Client: This site on hemagglutinin from Hephaestia is crowded with arginines and lysines, interspersed with leucines and aromatic rings. How should a nanobody deal with so much positive charge beside greasy surface?

The target sequence is: MADPRWVPARIAYEQDVRALAGEARRREAEGESPEAIARDLVRRRNALKQRFRADDDPGVVALMEQRNRLKYGDPIGPDADWLFRKYRSWEAVIAAACRPARIAPS

The starting nanobody is: QVQLVESGGGLVQPGGSLRLSCAASGFTLSDYDNYWVRQAPGKGPEWLSHMDGGSGSTKYTDSVKGRFTISRDNAKNTLYLQMNSLKPDDTAVYYCVAEDDENGEDEYWGQGTQVTVSS

Here is the predicted structure of the unmutated complex.
């Protein structure tokens, strides 16, 4: 059954997230440190989340913020340090920040 | 084919107990963060409890802390919610959710099971 929280703004967010992966590859090829890339991309992914929430239903936003506070202690999402504690690798944090969103179940 | 199936709901008197089950198929629960969510009549959904996939550490909202316990049996690929000291305000449809995401984007939901607390 489709999750009622899937909206057109999520699709636009998914497109923006895919662009981060291309940027990450370019910066790695240019020799930038994985930690610097990871911290920047995680921050930018959280900014993208915050932007699509402005266009989303307030009830859905409240539900998502409640879940995120429960999981991360933060309404928007994890920071890079939280992700590093989980994955123990800055390269894995980059991959997580760039992971494509999946198509909503229907 | 991914599926979550909740069971164990029913009618119970205030002060009573119920144990909900959520059987997962098509994927491994411990690879995901697991949650219980409820939706009471005329209200929005409420996230109640979280279990971290790998570590198994748990968190609860204040409204259920001390009364509800989330647990998982990895061998049976099943999540549980033990509900004690039930109150009429706990009346709701209860959903099991599995989330593979530090980004909040990959969620599987069950069909829900009704819990009714009434004297």
């Amino acid at each position: 059954m489709a999750d009622p929280r899937w909206v057109p703004a999520r699709i636009a967010y998914e497109q923006d997230v895919r662009a981060l992966a291309g940027e990450a590859r370019r910066r790695e090829a240019e020799g930038e440190s994985p930690e610097a890339i990871a911290r920047d991309l995680v921050r930018r992914r959280n900014a993208l989340k915050q932007r699509f929430r402005a266009d989303d239903d307030p009830g859905v936003v409240a539900l998502m913020e409640q879940r995120n506070r429960l999981k991360y202690g933060d309404p928007i999402g994890p920071d890079a340090d939280w992700l590093f504690r989980k994955y123990r690798s800055w390269e894995a944090v980059i991959a997580a920040a760039c992971r494509p969103a999946r198509i909503a179940p229907s | 084919q991914v599926q979550l199936v909740e069971s164990g709901g029913g009618l119970v008197q205030p002060g009573g107990s119920l144990r909900l089950s959520c059987a997962a198929s098509g994927f491994t629960l411990s690879d995901y963060d697991n949650y219980w969510v409820r939706q009471a009549p005329g209200k929005g959904p409420e996230w109640l409890s979280h279990m971290d996939g790998g570590s198994g550490s748990t968190k609860y909202t204040d409204s259920v802390k001390g009364r509800f316990t989330i647990s998982r049996d990895n061998a049976k690929n099943t999540l549980y919610l033990q509900m004690n000291s039930l109150k009429p305000d706990d009346t709701a449809v209860y959903y099991c959710v599995a989330e593979d995401d530090e980004n909040g984007e990959d969620e599987y939901w069950g069909q829900g099971t009704q819990v009714t607390v009434s004297s």

Consultant: We can compare mutants with the baseline, the best design so far. All structures and binding effects here are computed estimates, with no experimental test behind them. Numbering is sequential along each chain, without an antibody scheme, and mutations are always in the nanobody.

Client: What does His50 to Tyr do in CDR2?

Consultant: It is predicted to strengthen binding greatly, and becomes the baseline. The starting design has no reliable docking position, whereas Tyr50 settles against the target's Leu70 and Lys71. Its larger ring probably suits the leucine and the lysine's hydrocarbon stem.

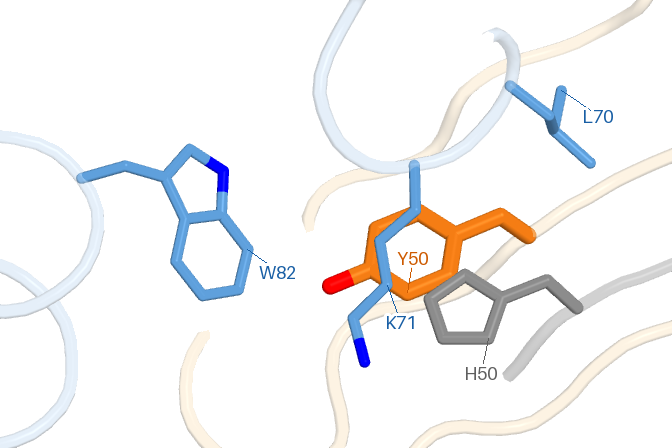
His50 to Tyr beside target Leu70, Lys71 and Trp82, with the old side chain gray, the new one orange and target residues blue. Dashes in these pictures mark polar contacts in a single prediction; only those that persist from model to model count as bonds in the text.

Client: And nearby Asp52 to Glu?

Consultant: Predicted affinity is essentially unchanged, so Asp52 stays. The longer acid trades a salt bridge to target Lys86 for one to Arg85, apparently an even exchange.

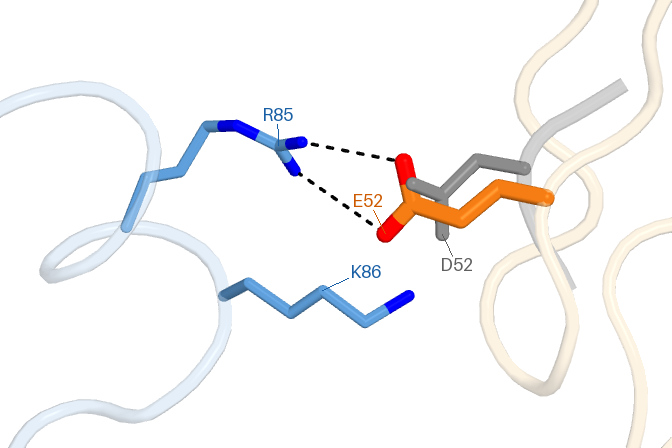
Asp52 to Glu with target Arg85 and Lys86.

Client: Suppose we combine Tyr50 to His with Glu102 to Lys and Gly104 to Pro in CDR3?

Consultant: A large reduction in affinity is expected. Tyr50's packing, Glu102's contact with target Tyr87 and Gly104's graze of target Arg102 give way to no dependable pose. Restoring histidine could explain this, leaving the other mutations unjudged.

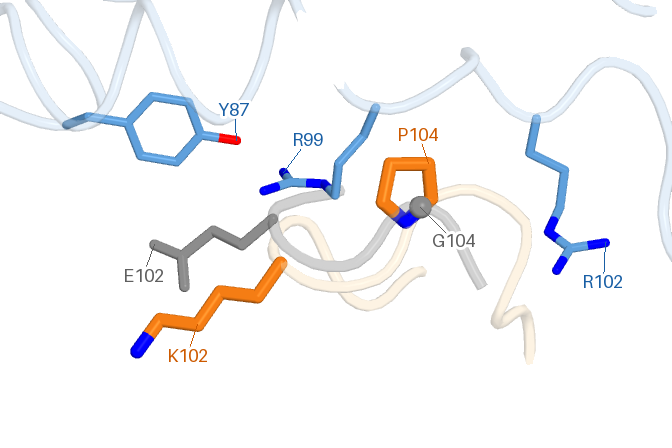
Gly104 to Pro and Glu102 to Lys, overlaid on the baseline pose near target Tyr87, Arg99 and Arg102.

Client: How about Asp52 to Pro, Asn103 to Gln and Glu107 to Asp?

Consultant: Together they are predicted to weaken binding sharply. In CDR3, Gln103 gains hydrogen bonds to target Arg45 and the Ala96 backbone, but Asp107 loses its predecessor's faint contacts. Proline cannot bridge to target Lys86, and framework Trp47 loses its backbone hydrogen bond to target Gln66. The losses seem to dominate.

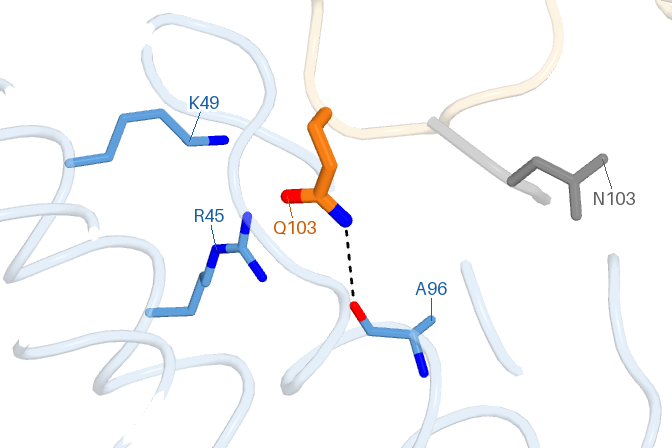
Asn103 to Gln near target Arg45, Lys49 and Ala96, with the old binder overlaid on the new pose.

Client: What about Asp33 to Arg in CDR1, with Tyr50 to Lys and Gly104 to Lys?

Consultant: Expected affinity falls steeply, and no convincing pose remains. Asp33 bridges to target Lys71 and Lys86 in the baseline, so reversing its charge and adding lysines plausibly brings repulsion. Tyr50's packing is sacrificed too.

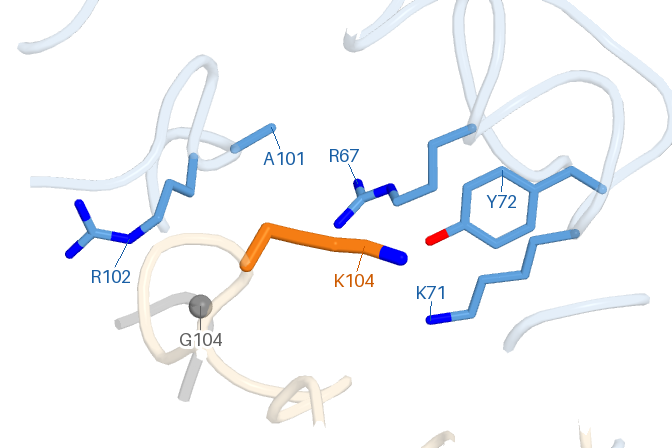
Gly104 to Lys, overlaid on the baseline pose near target Arg67, Lys71, Tyr72, Ala101 and Arg102.

Client: And Tyr35 to Val alone, in CDR1?

Consultant: This is predicted to weaken binding greatly. Tyr35 lies against target Arg67, which valine seems too short to reach. The nanobody shifts, and both Asp33 and Asp52 lose their bridges to target Lys86, suggesting that the ring helps position its neighbors.

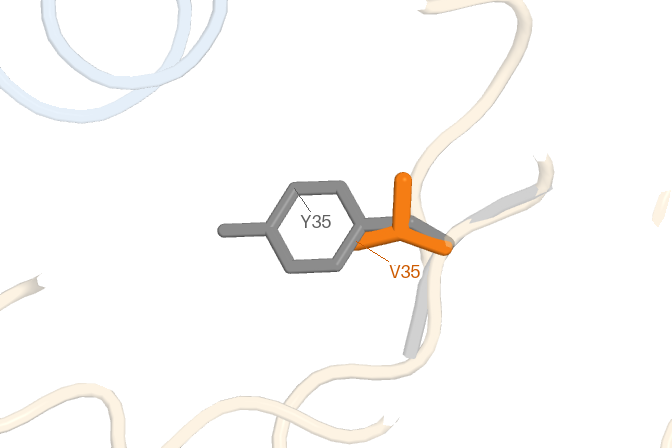
Tyr35 to Val, with the old binder overlaid on the new pose and no target residue close enough to draw.

Client: What of Tyr35 to Gln, Tyr50 to Ile and Glu107 to Ile?

Consultant: The set is expected to reduce affinity. Ile50 still covers target Leu70 and Lys71, but Gln35 only brushes Arg67 and Ile107 finds no lasting partner. Again the pose moves and Asp33 parts from target Lys86.

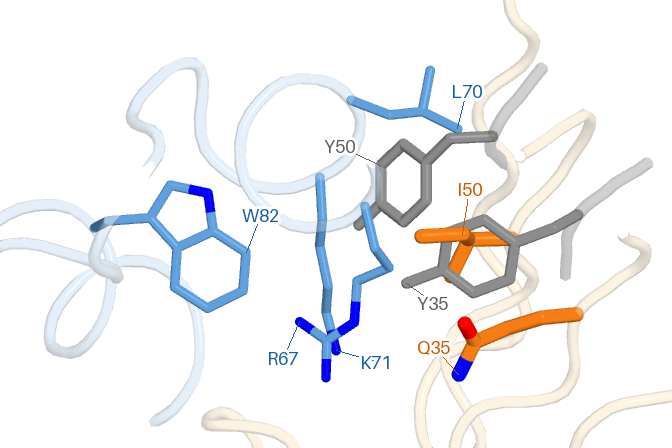
Tyr50 to Ile and Tyr35 to Gln with target Arg67, Leu70, Lys71 and Trp82.

Client: Tyr50 to His with Glu102 to Leu?

Consultant: Binding is predicted to weaken drastically. No reliable pose replaces their packing on target Leu70, Lys71 and Tyr87. With histidine back, leucine's own effect is unclear.

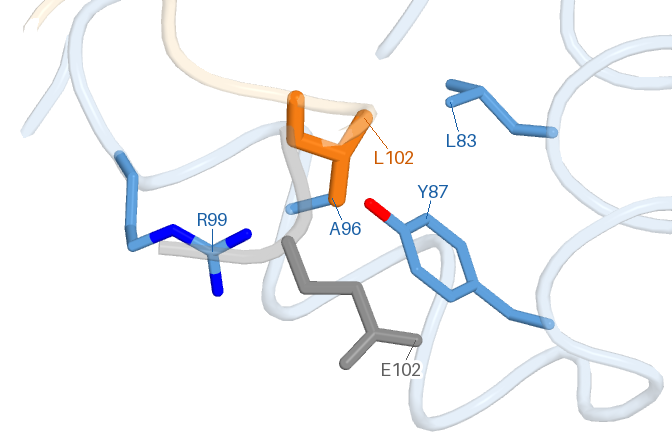
Glu102 to Leu, overlaid on the baseline pose near target Leu83, Tyr87, Ala96 and Arg99.

Client: What happens with Asp100 to Tyr and Tyr108 to Leu, both in CDR3?

Consultant: The pair is expected to enhance affinity, and both join the baseline. Tyr100 packs against target Arg102, where aspartate had no stable contact, while position 108 remains unengaged. The nanobody's Asp101 and Glu102 also gain contacts, so the loop may sit better, though neither mutation can take sole credit.

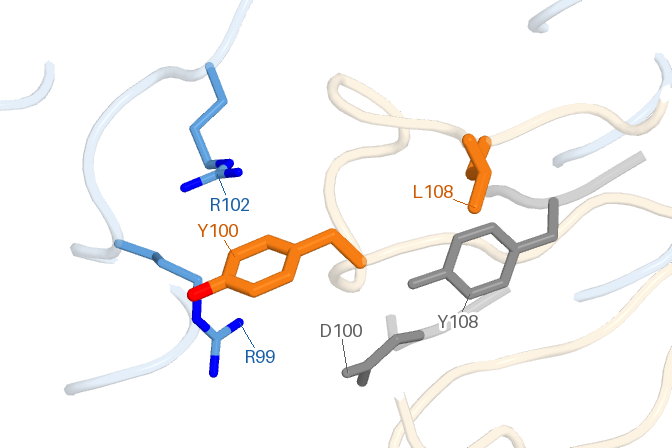
Asp100 to Tyr and Tyr108 to Leu with target Arg99 and Arg102.

Client: And Tyr100 to Asp, Glu102 to Trp and Asn103 to Phe?

Consultant: These are predicted to weaken binding. Asp100 bridges to target Arg102, and Phe103 finds packing around Arg45 and Pro78. However, Trp102 gives up glutamate's salt bridge to target Arg99 and hydrogen bond to Tyr87, and the pose shifts. Those polar losses may outweigh the gains.

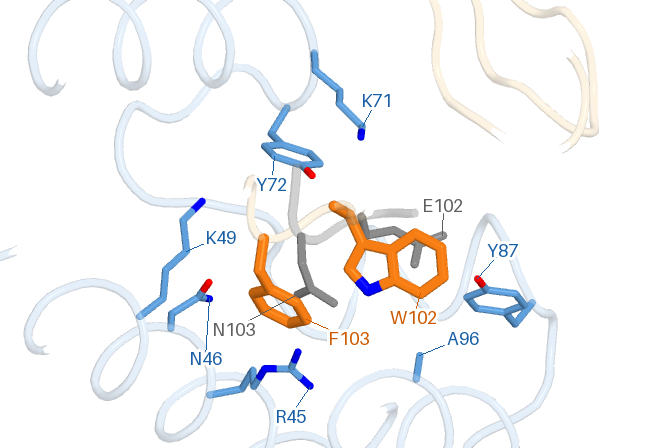
Glu102 to Trp and Asn103 to Phe with target Arg45, Asn46, Lys49, Lys71, Tyr72, Tyr87 and Ala96.

Client: How do Asp52 to Glu, Asn103 to Phe and Glu107 to Trp fare?

Consultant: They are predicted to strengthen binding, and all enter the baseline. Phe103 exchanges a hydrogen bond to target Lys49 for a niche among Arg45, Pro78, Leu83 and Ala97. Trp107 trades a bridge to target Arg67 for packing on Met64, and Glu52 rests on Lys86 without bridging. Burying greasy surface plausibly repays the lost polar contacts, but the contributions cannot be separated.

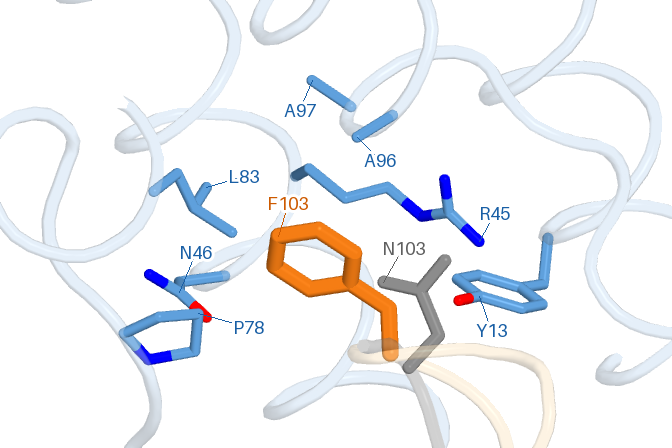
Asn103 to Phe with target Tyr13, Arg45, Asn46, Pro78, Leu83, Ala96 and Ala97.

Client: What about Tyr50 to His with Glu99 to Pro in CDR3?

Consultant: Affinity is expected to drop markedly. His50 loses hold of target Leu70 and Lys71. Pro99 still touches target Arg67 but cannot make glutamate's bridges to it and Lys71, and the nanobody moves.

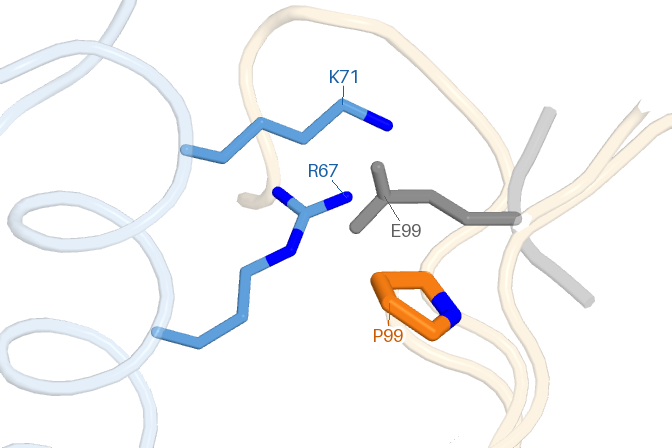
Glu99 to Pro with target Arg67 and Lys71.

Client: Tyr35 to Thr with Tyr50 to Phe?

Consultant: Much weaker binding is predicted. Thr35 loses the ring's contacts with target Arg67 and Leu70, while Phe50 keeps Lys71 but not Leu70. Given the valine result, shortening position 35 may be explanation enough.

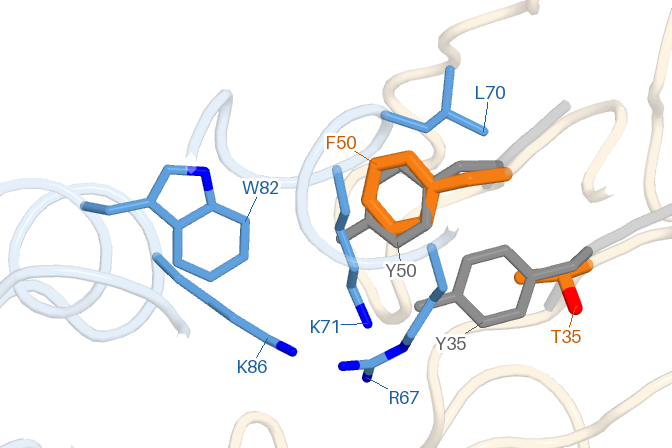
Tyr50 to Phe and Tyr35 to Thr with target Arg67, Leu70, Lys71, Trp82 and Lys86.

Client: And Glu102 to Trp by itself?

Consultant: It is expected to reduce affinity greatly. Glu102 now bridges to target Lys71 and Lys86 and hydrogen-bonds to Tyr72 and Tyr87. Tryptophan packs more widely but forms no salt bridges, and the nanobody's Phe103 loses target Pro78 and Leu83. The bulky ring seems to cost charge pairing and crowd its neighbor.

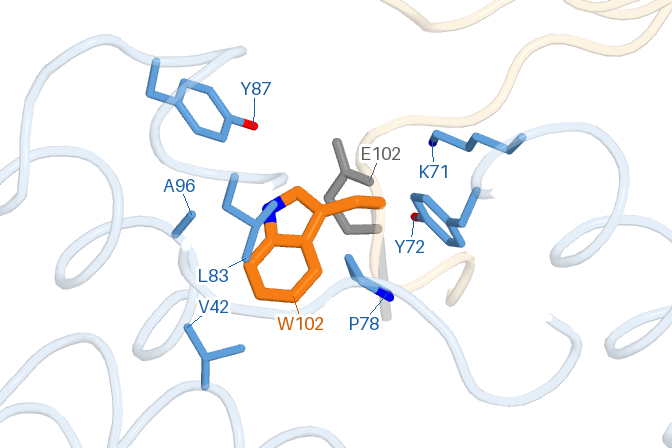
Glu102 to Trp with target Val42, Lys71, Tyr72, Pro78, Leu83, Tyr87 and Ala96.

Client: What of Tyr100 to Trp and Asp106 to Val in CDR3?

Consultant: The prediction is weaker binding. Trp100 moves from target Arg99 to Arg102 and Pro105, and Val106 extends its packing from Arg102 to Ile103 and Ala104. The nanobody's Glu105 loses its bridge to target Lys49, though, and removing an acid may be costly on so basic a surface.

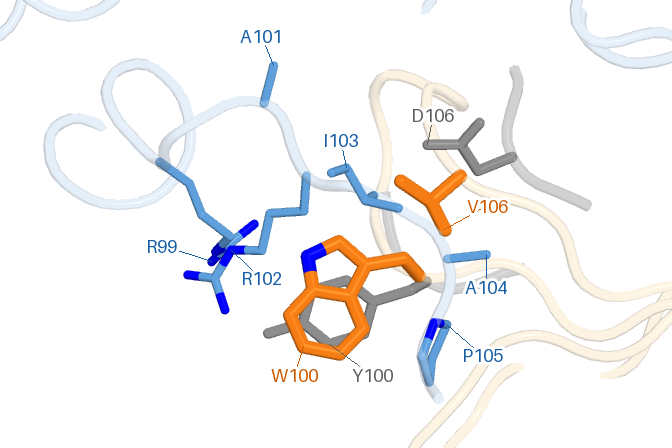
Asp106 to Val and Tyr100 to Trp with target Arg99, Ala101, Arg102, Ile103, Ala104 and Pro105.

Client: Gly104 to Leu?

Consultant: That is predicted to weaken binding severely. Glycine only skims target Lys49 and Arg67, whereas leucine reaches Arg10, Tyr13, Phe52 and Ala101. Meanwhile Asp33, Tyr35 and framework Pro45 all lose contacts. The loop may need glycine's small size or flexibility for the rest to fit.

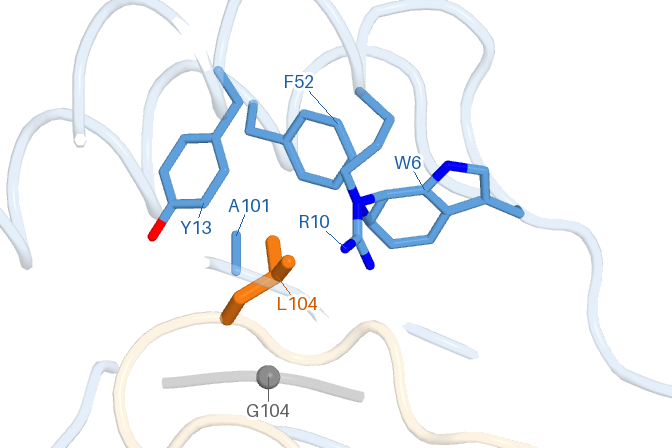
Gly104 to Leu with target Trp6, Arg10, Tyr13, Phe52 and Ala101.

Client: And Glu102 to Asp?

Consultant: Little change in affinity is expected, and Glu102 stays. Aspartate loses the bridge to target Lys71 but keeps the Lys86 bridge and Tyr87 hydrogen bond, suggesting that charge matters more than exact length.

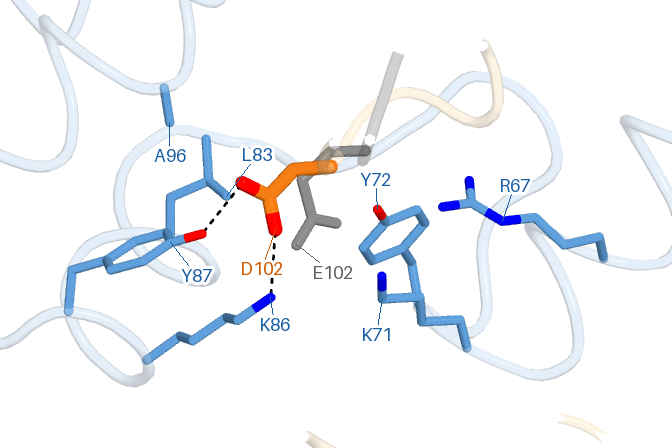
Glu102 to Asp with target Arg67, Lys71, Tyr72, Leu83, Lys86, Tyr87 and Ala96.

Client: What about Tyr50 to His, Tyr100 to Asp and Gly104 to Pro?

Consultant: The combination is expected to reduce affinity greatly. Asp100 swaps packing on target Arg99 for a bridge to Arg102, but His50 loses Leu70 and Lys71, and rigid Pro104 makes only glancing contacts. The pose shifts, and Asp33 again loses target Lys86.

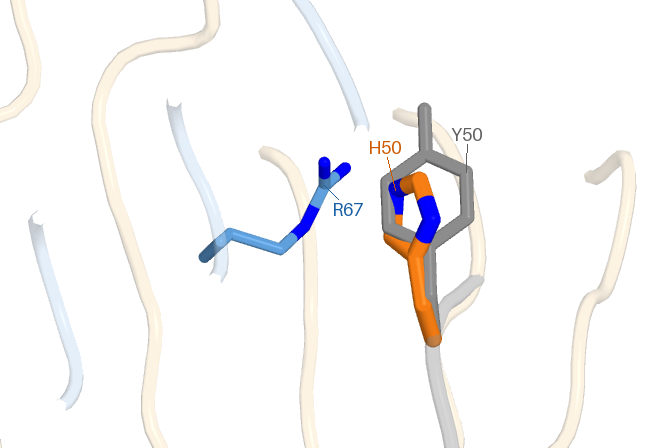
Tyr50 to His near target Arg67, with the old binder overlaid on the new pose.

Client: Which design comes out best?

Consultant: The one carrying Tyr50, Glu52, Tyr100, Phe103, Trp107 and Leu108. It is predicted to bind far more strongly than the start, although its modeled interface is only moderately certain.

Its sequence is: QVQLVESGGGLVQPGGSLRLSCAASGFTLSDYDNYWVRQAPGKGPEWLSYMEGGSGSTKYTDSVKGRFTISRDNAKNTLYLQMNSLKPDDTAVYYCVAEYDEFGEDWLWGQGTQVTVSS

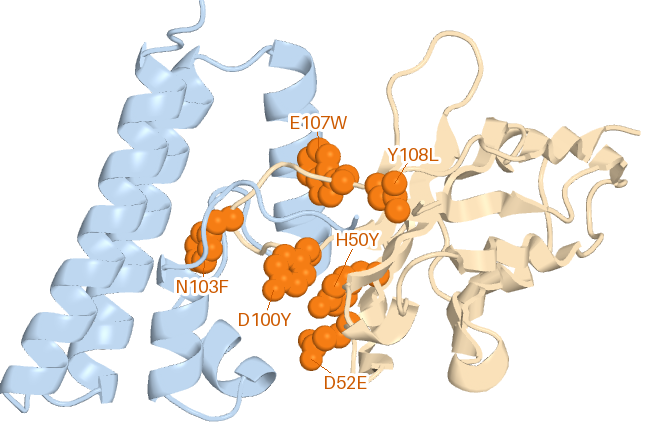
The final complex, with the target pale blue, the binder pale orange and side chains that differ from the start as orange spheres.

Client: So what does this target want from a binder?

Consultant: The predictions favor aromatic packing supported by well-placed acids. Tyr35 and Tyr50 cover the target's Arg67, Leu70 and Lys71, with framework Pro45 and Trp47 alongside on its Leu63 and Gln66. Position 102 wants Glu or Asp facing target Lys86 and Tyr87, while Asp33 and Glu99 pair with nearby positive charges. Rings at 100, 103 and 107 appear useful, although they were only introduced in combinations.

The predictions argue against histidine at 50, small side chains at 35, tryptophan at 102, replacing Gly104 and, less directly, adding positive charge. Extra packing seems a poor trade when it disrupts the salt bridges around target Lys71 and Lys86.